# Design review: a minibinder against a Persicobacter IS200-like protein

The target was a transposase IS200-like domain-containing protein from Persicobacter. Its binding site combined strands bearing aromatic residues and histidines, a helical flank, and several loops.

Target sequence: MGNRVSGVETLTTTMNDKFQNKYRISSPRLKNWDYGRAGAYFITICCHHHRHFFGEVRDSKMYLSTIGQIAQEEWLRTFEMRTDMNLSNDIFIVMPNHFHALISIGENIHNQFPNWEGNQPGSQSNNLPAIIRGFKGAVTSRARKIREDFRWQSRYYDNVVWDPQAFQRIYQYILNNPSKWWTDRFNRKG

Starting binder, a 65-residue design with two helices: MKTEKEKKEEIIDKLFEILSKFKKIINKKIYELEKKGGNGEEIKFLKKILNIFMEIHFELEYELQ

Structure prediction before any mutation:
Amino acid sequence: MGNRVSGVETLTTTMNDKFQNKYRISSPRLKNWDYGRAGAYFITICCHHHRHFFGEVRDSKMYLSTIGQIAQEEWLRTFEMRTDMNLSNDIFIVMPNHFHALISIGENIHNQFPNWEGNQPGSQSNNLPAIIRGFKGAVTSRARKIREDFRWQSRYYDNVVWDPQAFQRIYQYILNNPSKWWTDRFNRKG
Amino acid sequence: MKTEKEKKEEIIDKLFEILSKFKKIINKKIYELEKKGGNGEEIKFLKKILNIFMEIHFELEYELQ
Repeated sequence: MGNRVSGVETLTTTMNDKFQNKYRISSPRLKNWDYGRAGAYFITICCHHHRHFFGEVRDSKMYLSTIGQIAQEEWLRTFEMRTDMNLSNDIFIVMPNHFHALISIGENIHNQFPNWEGNQPGSQSNNLPAIIRGFKGAVTSRARKIREDFRWQSRYYDNVVWDPQAFQRIYQYILNNPSKWWTDRFNRKG
Repeated sequence: MKTEKEKKEEIIDKLFEILSKFKKIINKKIYELEKKGGNGEEIKFLKKILNIFMEIHFELEYELQ
């Protein structure tokens, strides 16, 4: 039952949100698909205006600023804090102006049974958006003590990872990210 | 009053949003097909399209460096 459901209902959710804003739709009959479902997720979170708050790349190696070190620490802390979500920190990277992670949510008490029957969005605090929101907030709080103008871009981008080849491709992309900073496209296309 | 760099970044950010919307549409279709069963070739094609979109995302990201 719950294991077959993925987080791919985003478009339906977006359309339902528009209807709920313009029409009085009863929530008990609506399905809520959230990113608390078991699966692998590739995320990208950028700094505001793509500013290089997290450090720099030199000689194909990433050198973290103090704020970049905070981002690394807070990502790792996420996995220490959210022990009931069966998370796996598959790989992540802090780059000068953005953050990437490949994170897996396994089966857990919050996603084994559908909770959409609509009385509430069941996993508001136990889903990918909540993880990202907590991470961004913790980094912002610490970073602004060093640089008052630190800011994330408001939106983040995610991809549901459907198969092992895609997972491996993303894993290699993150792993090789510093060495590909400033490289020309010829090296990547072969 | 925007610089050329700021204009480029805005275009790329809009392209990220557009790609995100297309990925969500495709993810929903894959889910629907998986629930029905027996749609392996269509699902395989849709996953291939998602991989193409992921590569476009990577290329756009390099433009923000």

Initially, binder helix 1 ran past target His50, Tyr157, Trp162 and Trp33, while helix 2 met target Phe42, His100, Arg169 and Tyr173. All structures and binding effects here were predicted by computation, and none was measured. Each candidate carried swaps in the template, meaning the best binder design up to that point.

## 1. p.Ile30Arg, p.Tyr31Phe and p.Leu64Lys

This candidate was expected to be a much weaker binder than the starting template. Binder Ile30, Tyr31 and Leu64 had rested against target Trp162, Trp33 and His50, respectively, and the altered binder could not be placed reliably. Putting charges at hydrophobic contacts may have hurt, although no swap was tested alone.

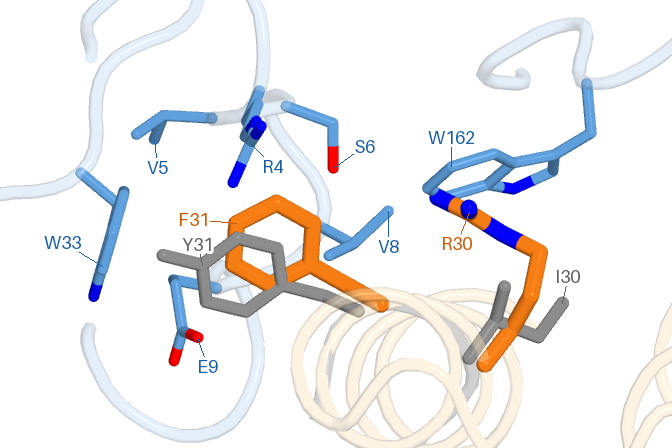
The p.Tyr31Phe and p.Ile30Arg swaps overlaid on the template's pose near target Trp33 and Trp162, with old side chains gray, new ones orange and target residues blue. These views use one predicted model apiece and draw its polar contacts as dashes; the description keeps to bonds found in a majority of the models.

## 2. p.Asp13Pro, p.Lys23Ile and p.Glu61Ile

A much weaker binder was predicted here too. The original side chains had hydrogen-bonded to the target: Asp13 to His50 and Gln153, Lys23 to Asn159, and Glu61 to His100 and Tyr173. Their replacements could not make such bonds, proline may have distorted helix 1, and no dependable complex emerged.

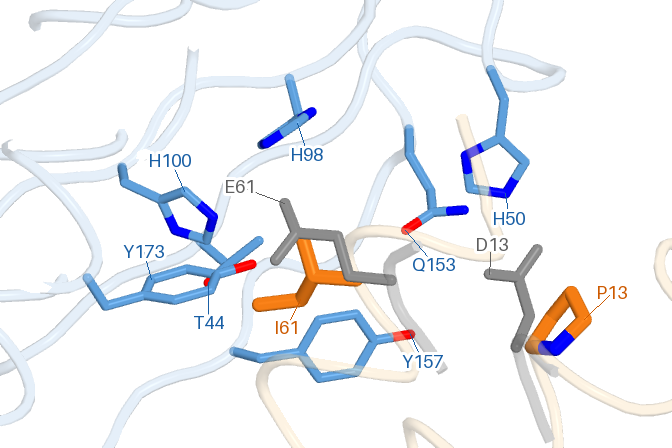
The p.Glu61Ile and p.Asp13Pro swaps on the template's pose, with target His50, His100, Gln153 and Tyr173.

## 3. p.Asp13Tyr

This single swap was expected to weaken binding. Like aspartate, tyrosine touched and hydrogen-bonded to target His50, but the bond to target Gln153 disappeared. The binder shifted, and its Glu9 and Leu64 lost contact with His50, suggesting that the ring was too bulky for this loop.

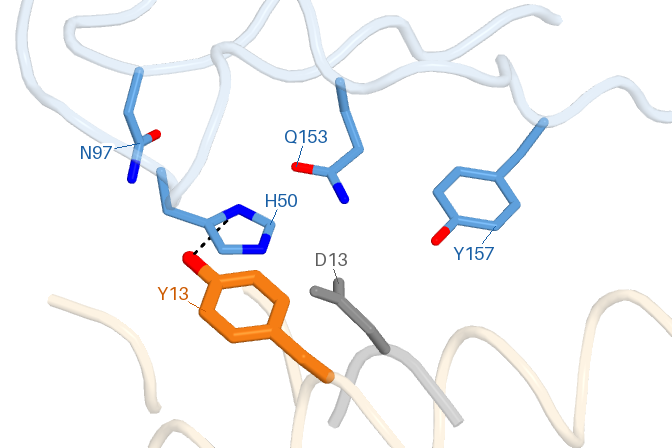
The p.Asp13Tyr swap beside target His50 and Gln153.

## 4. p.Glu61Asn

With this swap, the candidate was expected to be a weaker binder. Glu61 had reached from helix 2 to target His100 and Tyr173, and without it the binding geometry became uncertain. The shorter, neutral asparagine probably could not sustain those hydrogen bonds.

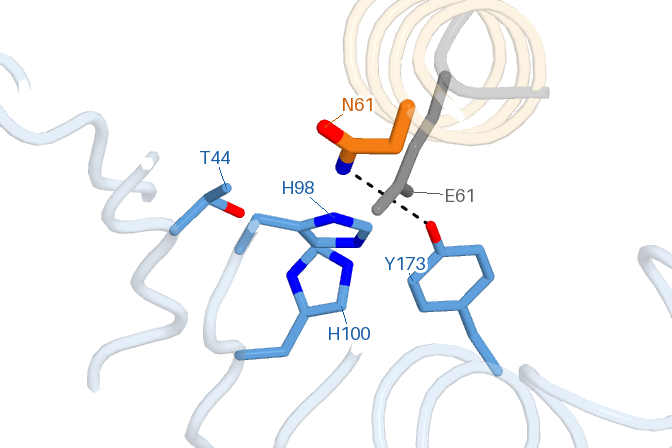
The p.Glu61Asn swap with target Thr44, His98, His100 and Tyr173.

## 5. p.Phe16Trp, p.Ile30Leu and p.Glu61Tyr

Predicted binding was far weaker for this combination. Binder Phe16 had lain against target Tyr157 and Ile30 against target Trp162, while Glu61 supplied hydrogen bonds. Larger rings may have crowded the target's strands, but there was no trustworthy complex in which to check this.

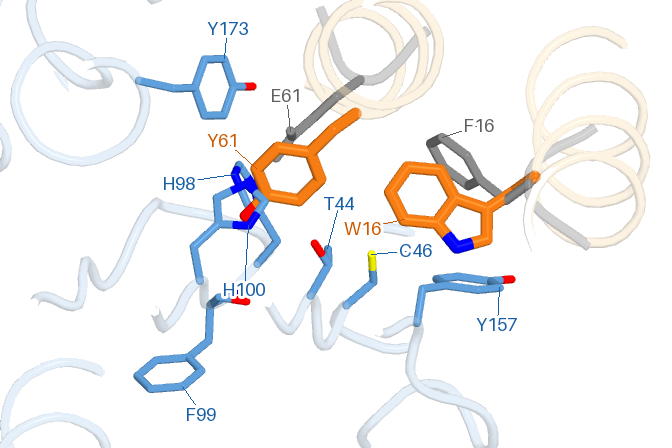
The p.Glu61Tyr and p.Phe16Trp swaps on the template's pose, near target His100, Tyr157 and Tyr173.

## 6. p.Ile25Ala, p.Ile30Met and p.Glu55Leu

These swaps were expected to make a much weaker binder. Binder Ile25 had lacked a steady partner, Ile30 had touched target Trp162, and Glu55 had formed a salt bridge with target Arg169. The candidate's placement was unresolved, with the loss of that charge pair one possible cause.

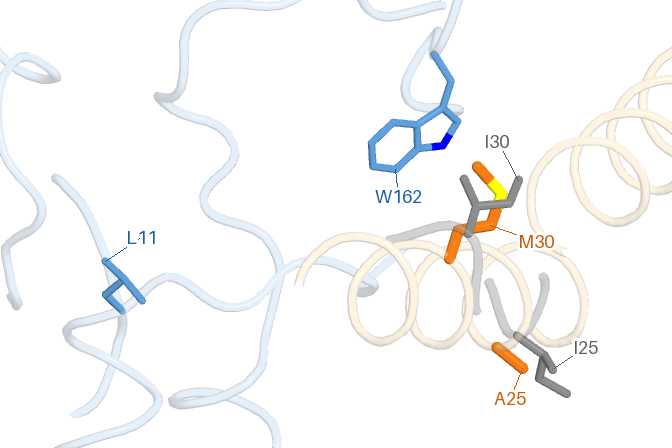
The p.Ile30Met and p.Ile25Ala swaps with target Leu11 and Trp162.

## 7. p.Lys24Pro, p.Ile25Val and p.His57Gln

This candidate was expected to be a much stronger binder and became the template, carrying all three swaps forward. The old residues had at most grazed the target. Now Pro24 and Val25 in helix 1 both sat against target Asn32, Gln57 in helix 2 hydrogen-bonded to target Thr44, and binder Tyr31 gained contact with target Arg37. Compact side chains may have fitted the loop better while flexible glutamine reached the strand, but their contributions could not be separated.

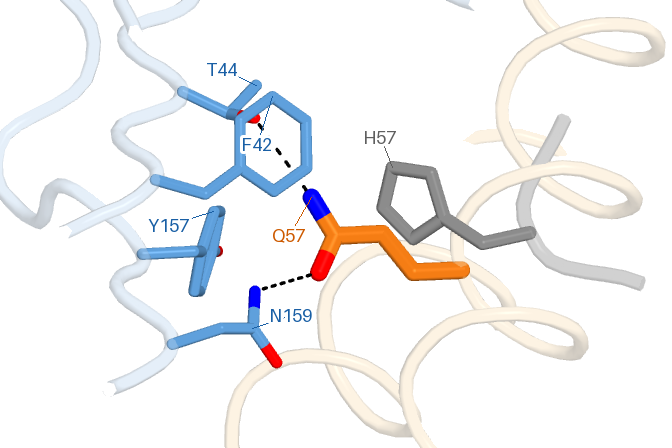
The p.His57Gln swap among target Phe42, Thr44, Tyr157 and Asn159.

## 8. p.Asp13Asn, p.Phe58Tyr and p.Leu64Tyr

Against the new template, much weaker binding was expected. Binder Asp13 and Leu64 had both engaged target His50, while Phe58 had nestled among target Phe42, Arg169, Ile170 and Tyr173. No reliable arrangement was found. A hydroxyl in that largely nonpolar patch, or altered charge and bulk near His50, could have been responsible.

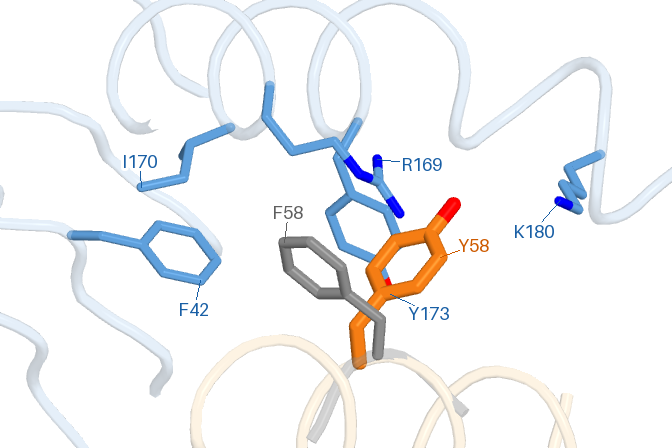
The p.Phe58Tyr swap on the template's pose, with target Phe42, Ile170 and Tyr173.

## 9. p.Pro24Val

Valine was expected to give a weaker binder. It touched target Arg29, whereas proline had rested on target Asn32. Since both side chains are small and nonpolar, proline's ring shape or backbone constraint seemed to matter beside this loop.

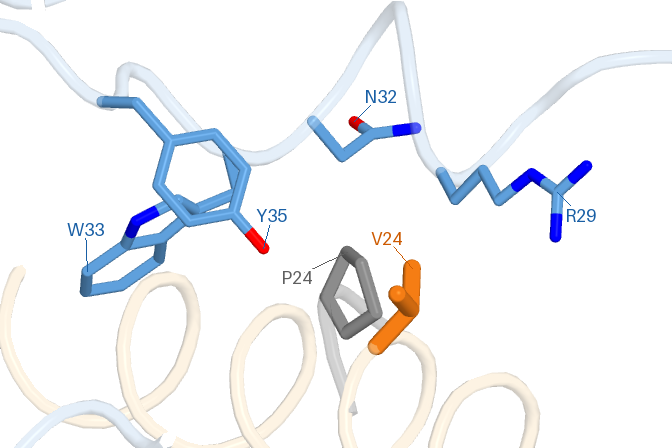
The p.Pro24Val swap near target Arg29, Asn32, Trp33 and Tyr35.

## 10. p.Asn27Pro, p.Leu50Ile and p.Tyr62Asp

The prediction was for a far weaker binder. Pro27 retained asparagine's packing against target Trp33, Val160 and Trp162 but lost its hydrogen bond to Trp162, a ring that Ile50 contacted more fully than leucine had. Asp62 stayed against target Lys180 and added a salt bridge, yet lay close to target Asp184. That repulsion, the missing bond or proline strain in helix 1 may have outweighed the gains.

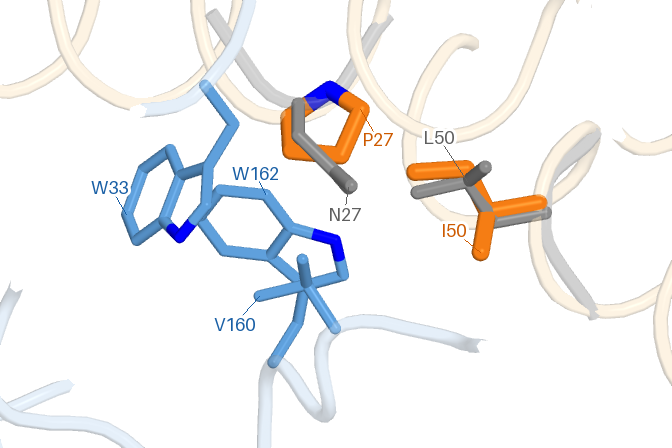
The p.Asn27Pro and p.Leu50Ile swaps near target Trp33, Val160 and Trp162, with the old binder laid onto the new pose.

## 11. p.Pro24Ile, p.Phe58Leu and p.Glu61Asp

This trio was expected to bind more weakly. Ile24 lost target Asn32, Leu58 lost target Ile170, and Asp61 traded a hydrogen bond with target Thr44 for one with His98, keeping those to His100 and Tyr173. Binder Asn27 also stopped packing against target Trp162. New polar links, from binder Glu34 to target Arg37 and binder Asn51 to target Asp163, apparently did not compensate.

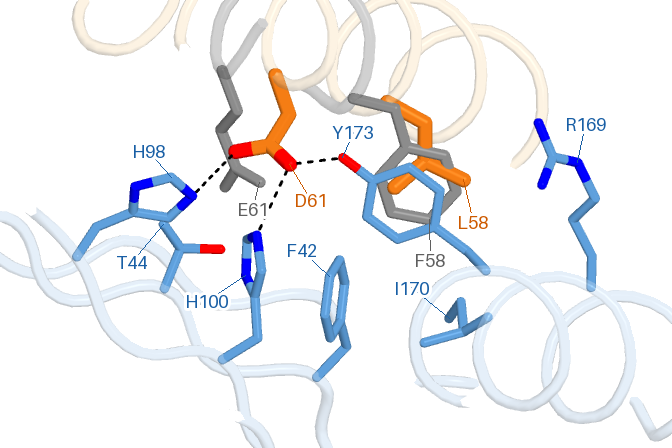
The p.Phe58Leu and p.Glu61Asp swaps with target Phe42, His98, His100, Ile170 and Tyr173.

## 12. p.Val25Ile, p.Gln57Tyr and p.Tyr62Gln

Expected binding fell sharply. Binder Val25 and Tyr62 had touched target Asn32 and Lys180, respectively, and Gln57 had hydrogen-bonded to target Thr44. Tyrosine may have been too large at position 57, but the complex was too uncertain to assign blame.

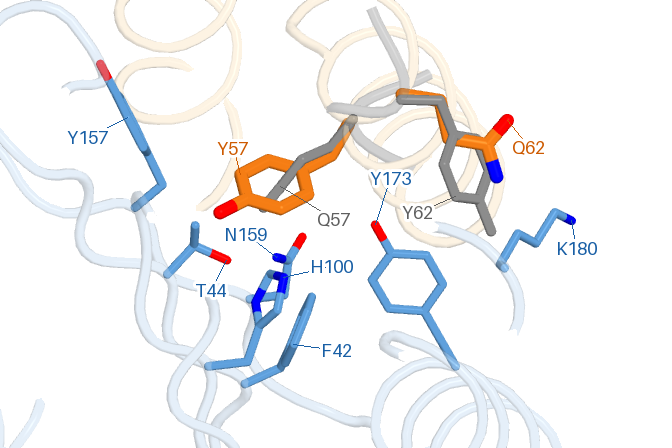
The p.Gln57Tyr and p.Tyr62Gln swaps on the template's pose, near target Thr44, Tyr157 and Lys180.

## 13. p.Met54Tyr

On its own, this swap was expected to produce a much weaker binder. Met54 in helix 2 had lain against target Arg169 and Ile170, and with tyrosine no convincing placement remained. A rigid, hydroxyl-bearing ring probably did not fit the space that methionine had occupied.

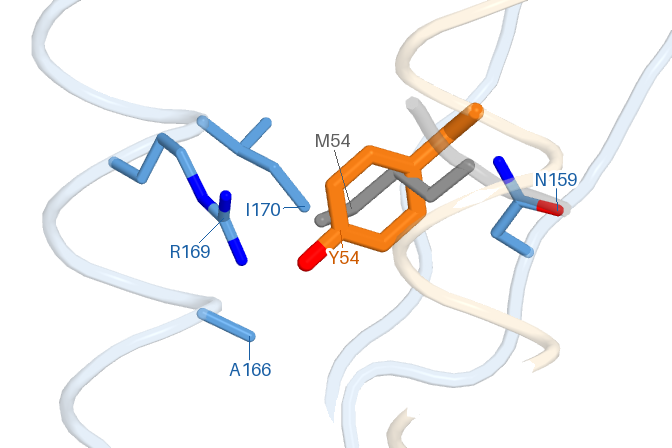
The p.Met54Tyr swap beside target Ala166, Arg169 and Ile170.

## 14. p.Phe58Met

A stronger binder was expected, and this swap entered the template. Met58 kept target Phe42, Ile170 and Tyr173 as partners, though it gave up Arg169. Nearby, binder Met54 reached target Phe42, and binder Glu61 gained packing and a hydrogen bond with target His98. The flexible, nonpolar side chain may have let helix 2 settle more snugly.

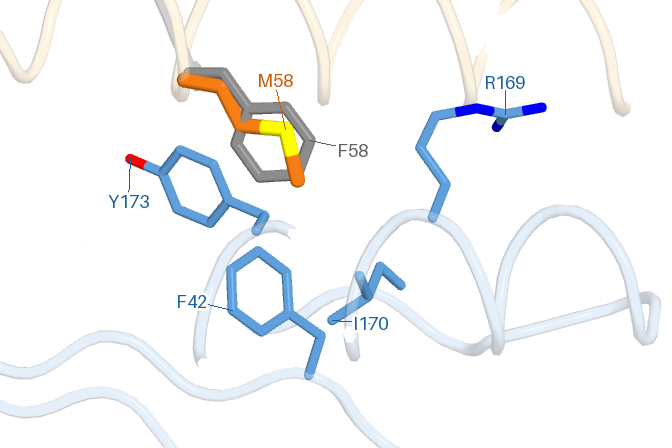
The p.Phe58Met swap among target Phe42, Arg169, Ile170 and Tyr173.

## 15. p.Phe16Met, p.Tyr31Glu and p.Gln65Arg

This candidate was expected to be a comparable binder, so the template stood. Met16 preserved contact with target Tyr157, and Glu31 stayed against target Trp33 and Arg37, replacing a hydrogen bond to the latter with a salt bridge. Terminal Arg65 held target His52 and Trp181 but lost the bond to the Trp182 backbone. Elsewhere, binder Tyr62 gained target Asp184 while Met58 lost target Phe42. Gains and losses may have cancelled.

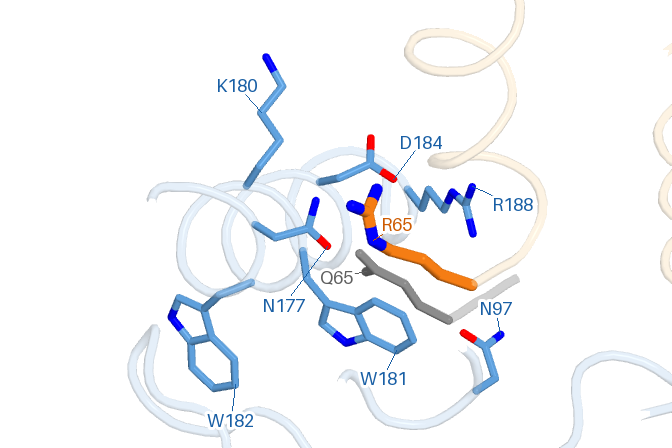
The p.Gln65Arg swap near target Trp181, Trp182 and Asp184.

## 16. p.Glu17Gln, p.Ser20Ala and p.Lys47Glu

Together, these were expected to yield a far weaker binder. Binder Glu17 and Ser20 had only brushed target Tyr157, whereas Lys47 had leaned on target Trp162. The candidate had no well-defined position, perhaps because glutamate suited that ring and the adjacent target Asp163 poorly, though this swap was not isolated.

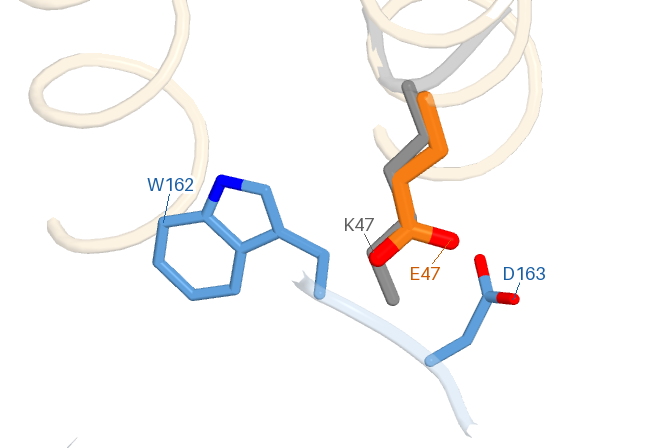
The p.Lys47Glu swap on the template's pose, beside target Trp162 and Asp163.

## 17. p.Lys28Gln, p.Asn51Tyr and p.Met54Leu

The candidate was expected to be a stronger binder, and all three swaps were kept. Binder Lys28 and Asn51 had made only glancing contacts. Gln28 now lay against target Lys31 and Asn32 and hydrogen-bonded to Arg37, while Tyr51 covered target Gln165, Ala166 and Arg169. Leu54 retained target Phe42 and Ile170.

Binder Pro24 also reached target Tyr35, and Met58 regained target Arg169 and added a backbone hydrogen bond to Tyr173, although binder Tyr31 lost its bond to Arg37. Removing a positive charge beside a basic loop and covering more of the target helix could both have helped.

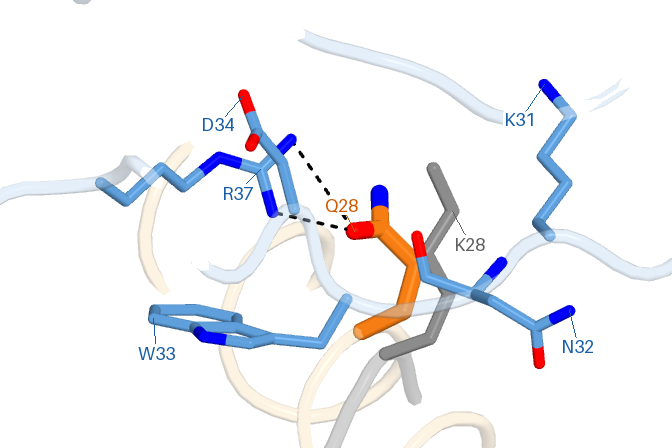
The p.Lys28Gln swap with target Lys31, Asn32 and Arg37.

## The resulting design and what the predictions favored

Candidate 17 was the best overall and was expected to be a much stronger binder than the start. It carried p.Lys24Pro, p.Ile25Val, p.Lys28Gln, p.Asn51Tyr, p.Met54Leu, p.His57Gln and p.Phe58Met.

Final sequence: MKTEKEKKEEIIDKLFEILSKFKPVINQKIYELEKKGGNGEEIKFLKKILYIFLEIQMELEYELQ

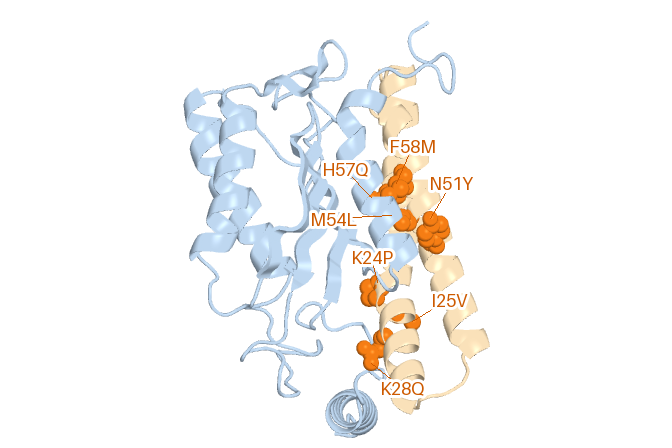
The whole final complex, with the target pale blue, the binder pale orange and side chains differing from the start as orange spheres.

On binder helix 2, the predictions favored nonaromatic, hydrophobic side chains against target Phe42 and Ile170: methionine at 58, and leucine or methionine at 54. Beside them, they favored Glu61 for hydrogen bonds to target His98, His100 and Tyr173. On helix 1, they favored Asp13 at target His50 and Gln153, and Pro24 at target Asn32.

Support for compact Val25, hydrogen-bonding Gln28 and Gln57, and aromatic Tyr51 came only from grouped swaps, as did the case for keeping binder Asn27, Ile30 and Lys47 around target Trp162. The clearest changes to avoid were tyrosine at binder position 13 or 54, valine at 24 and asparagine at 61, each of which weakened predicted binding by itself.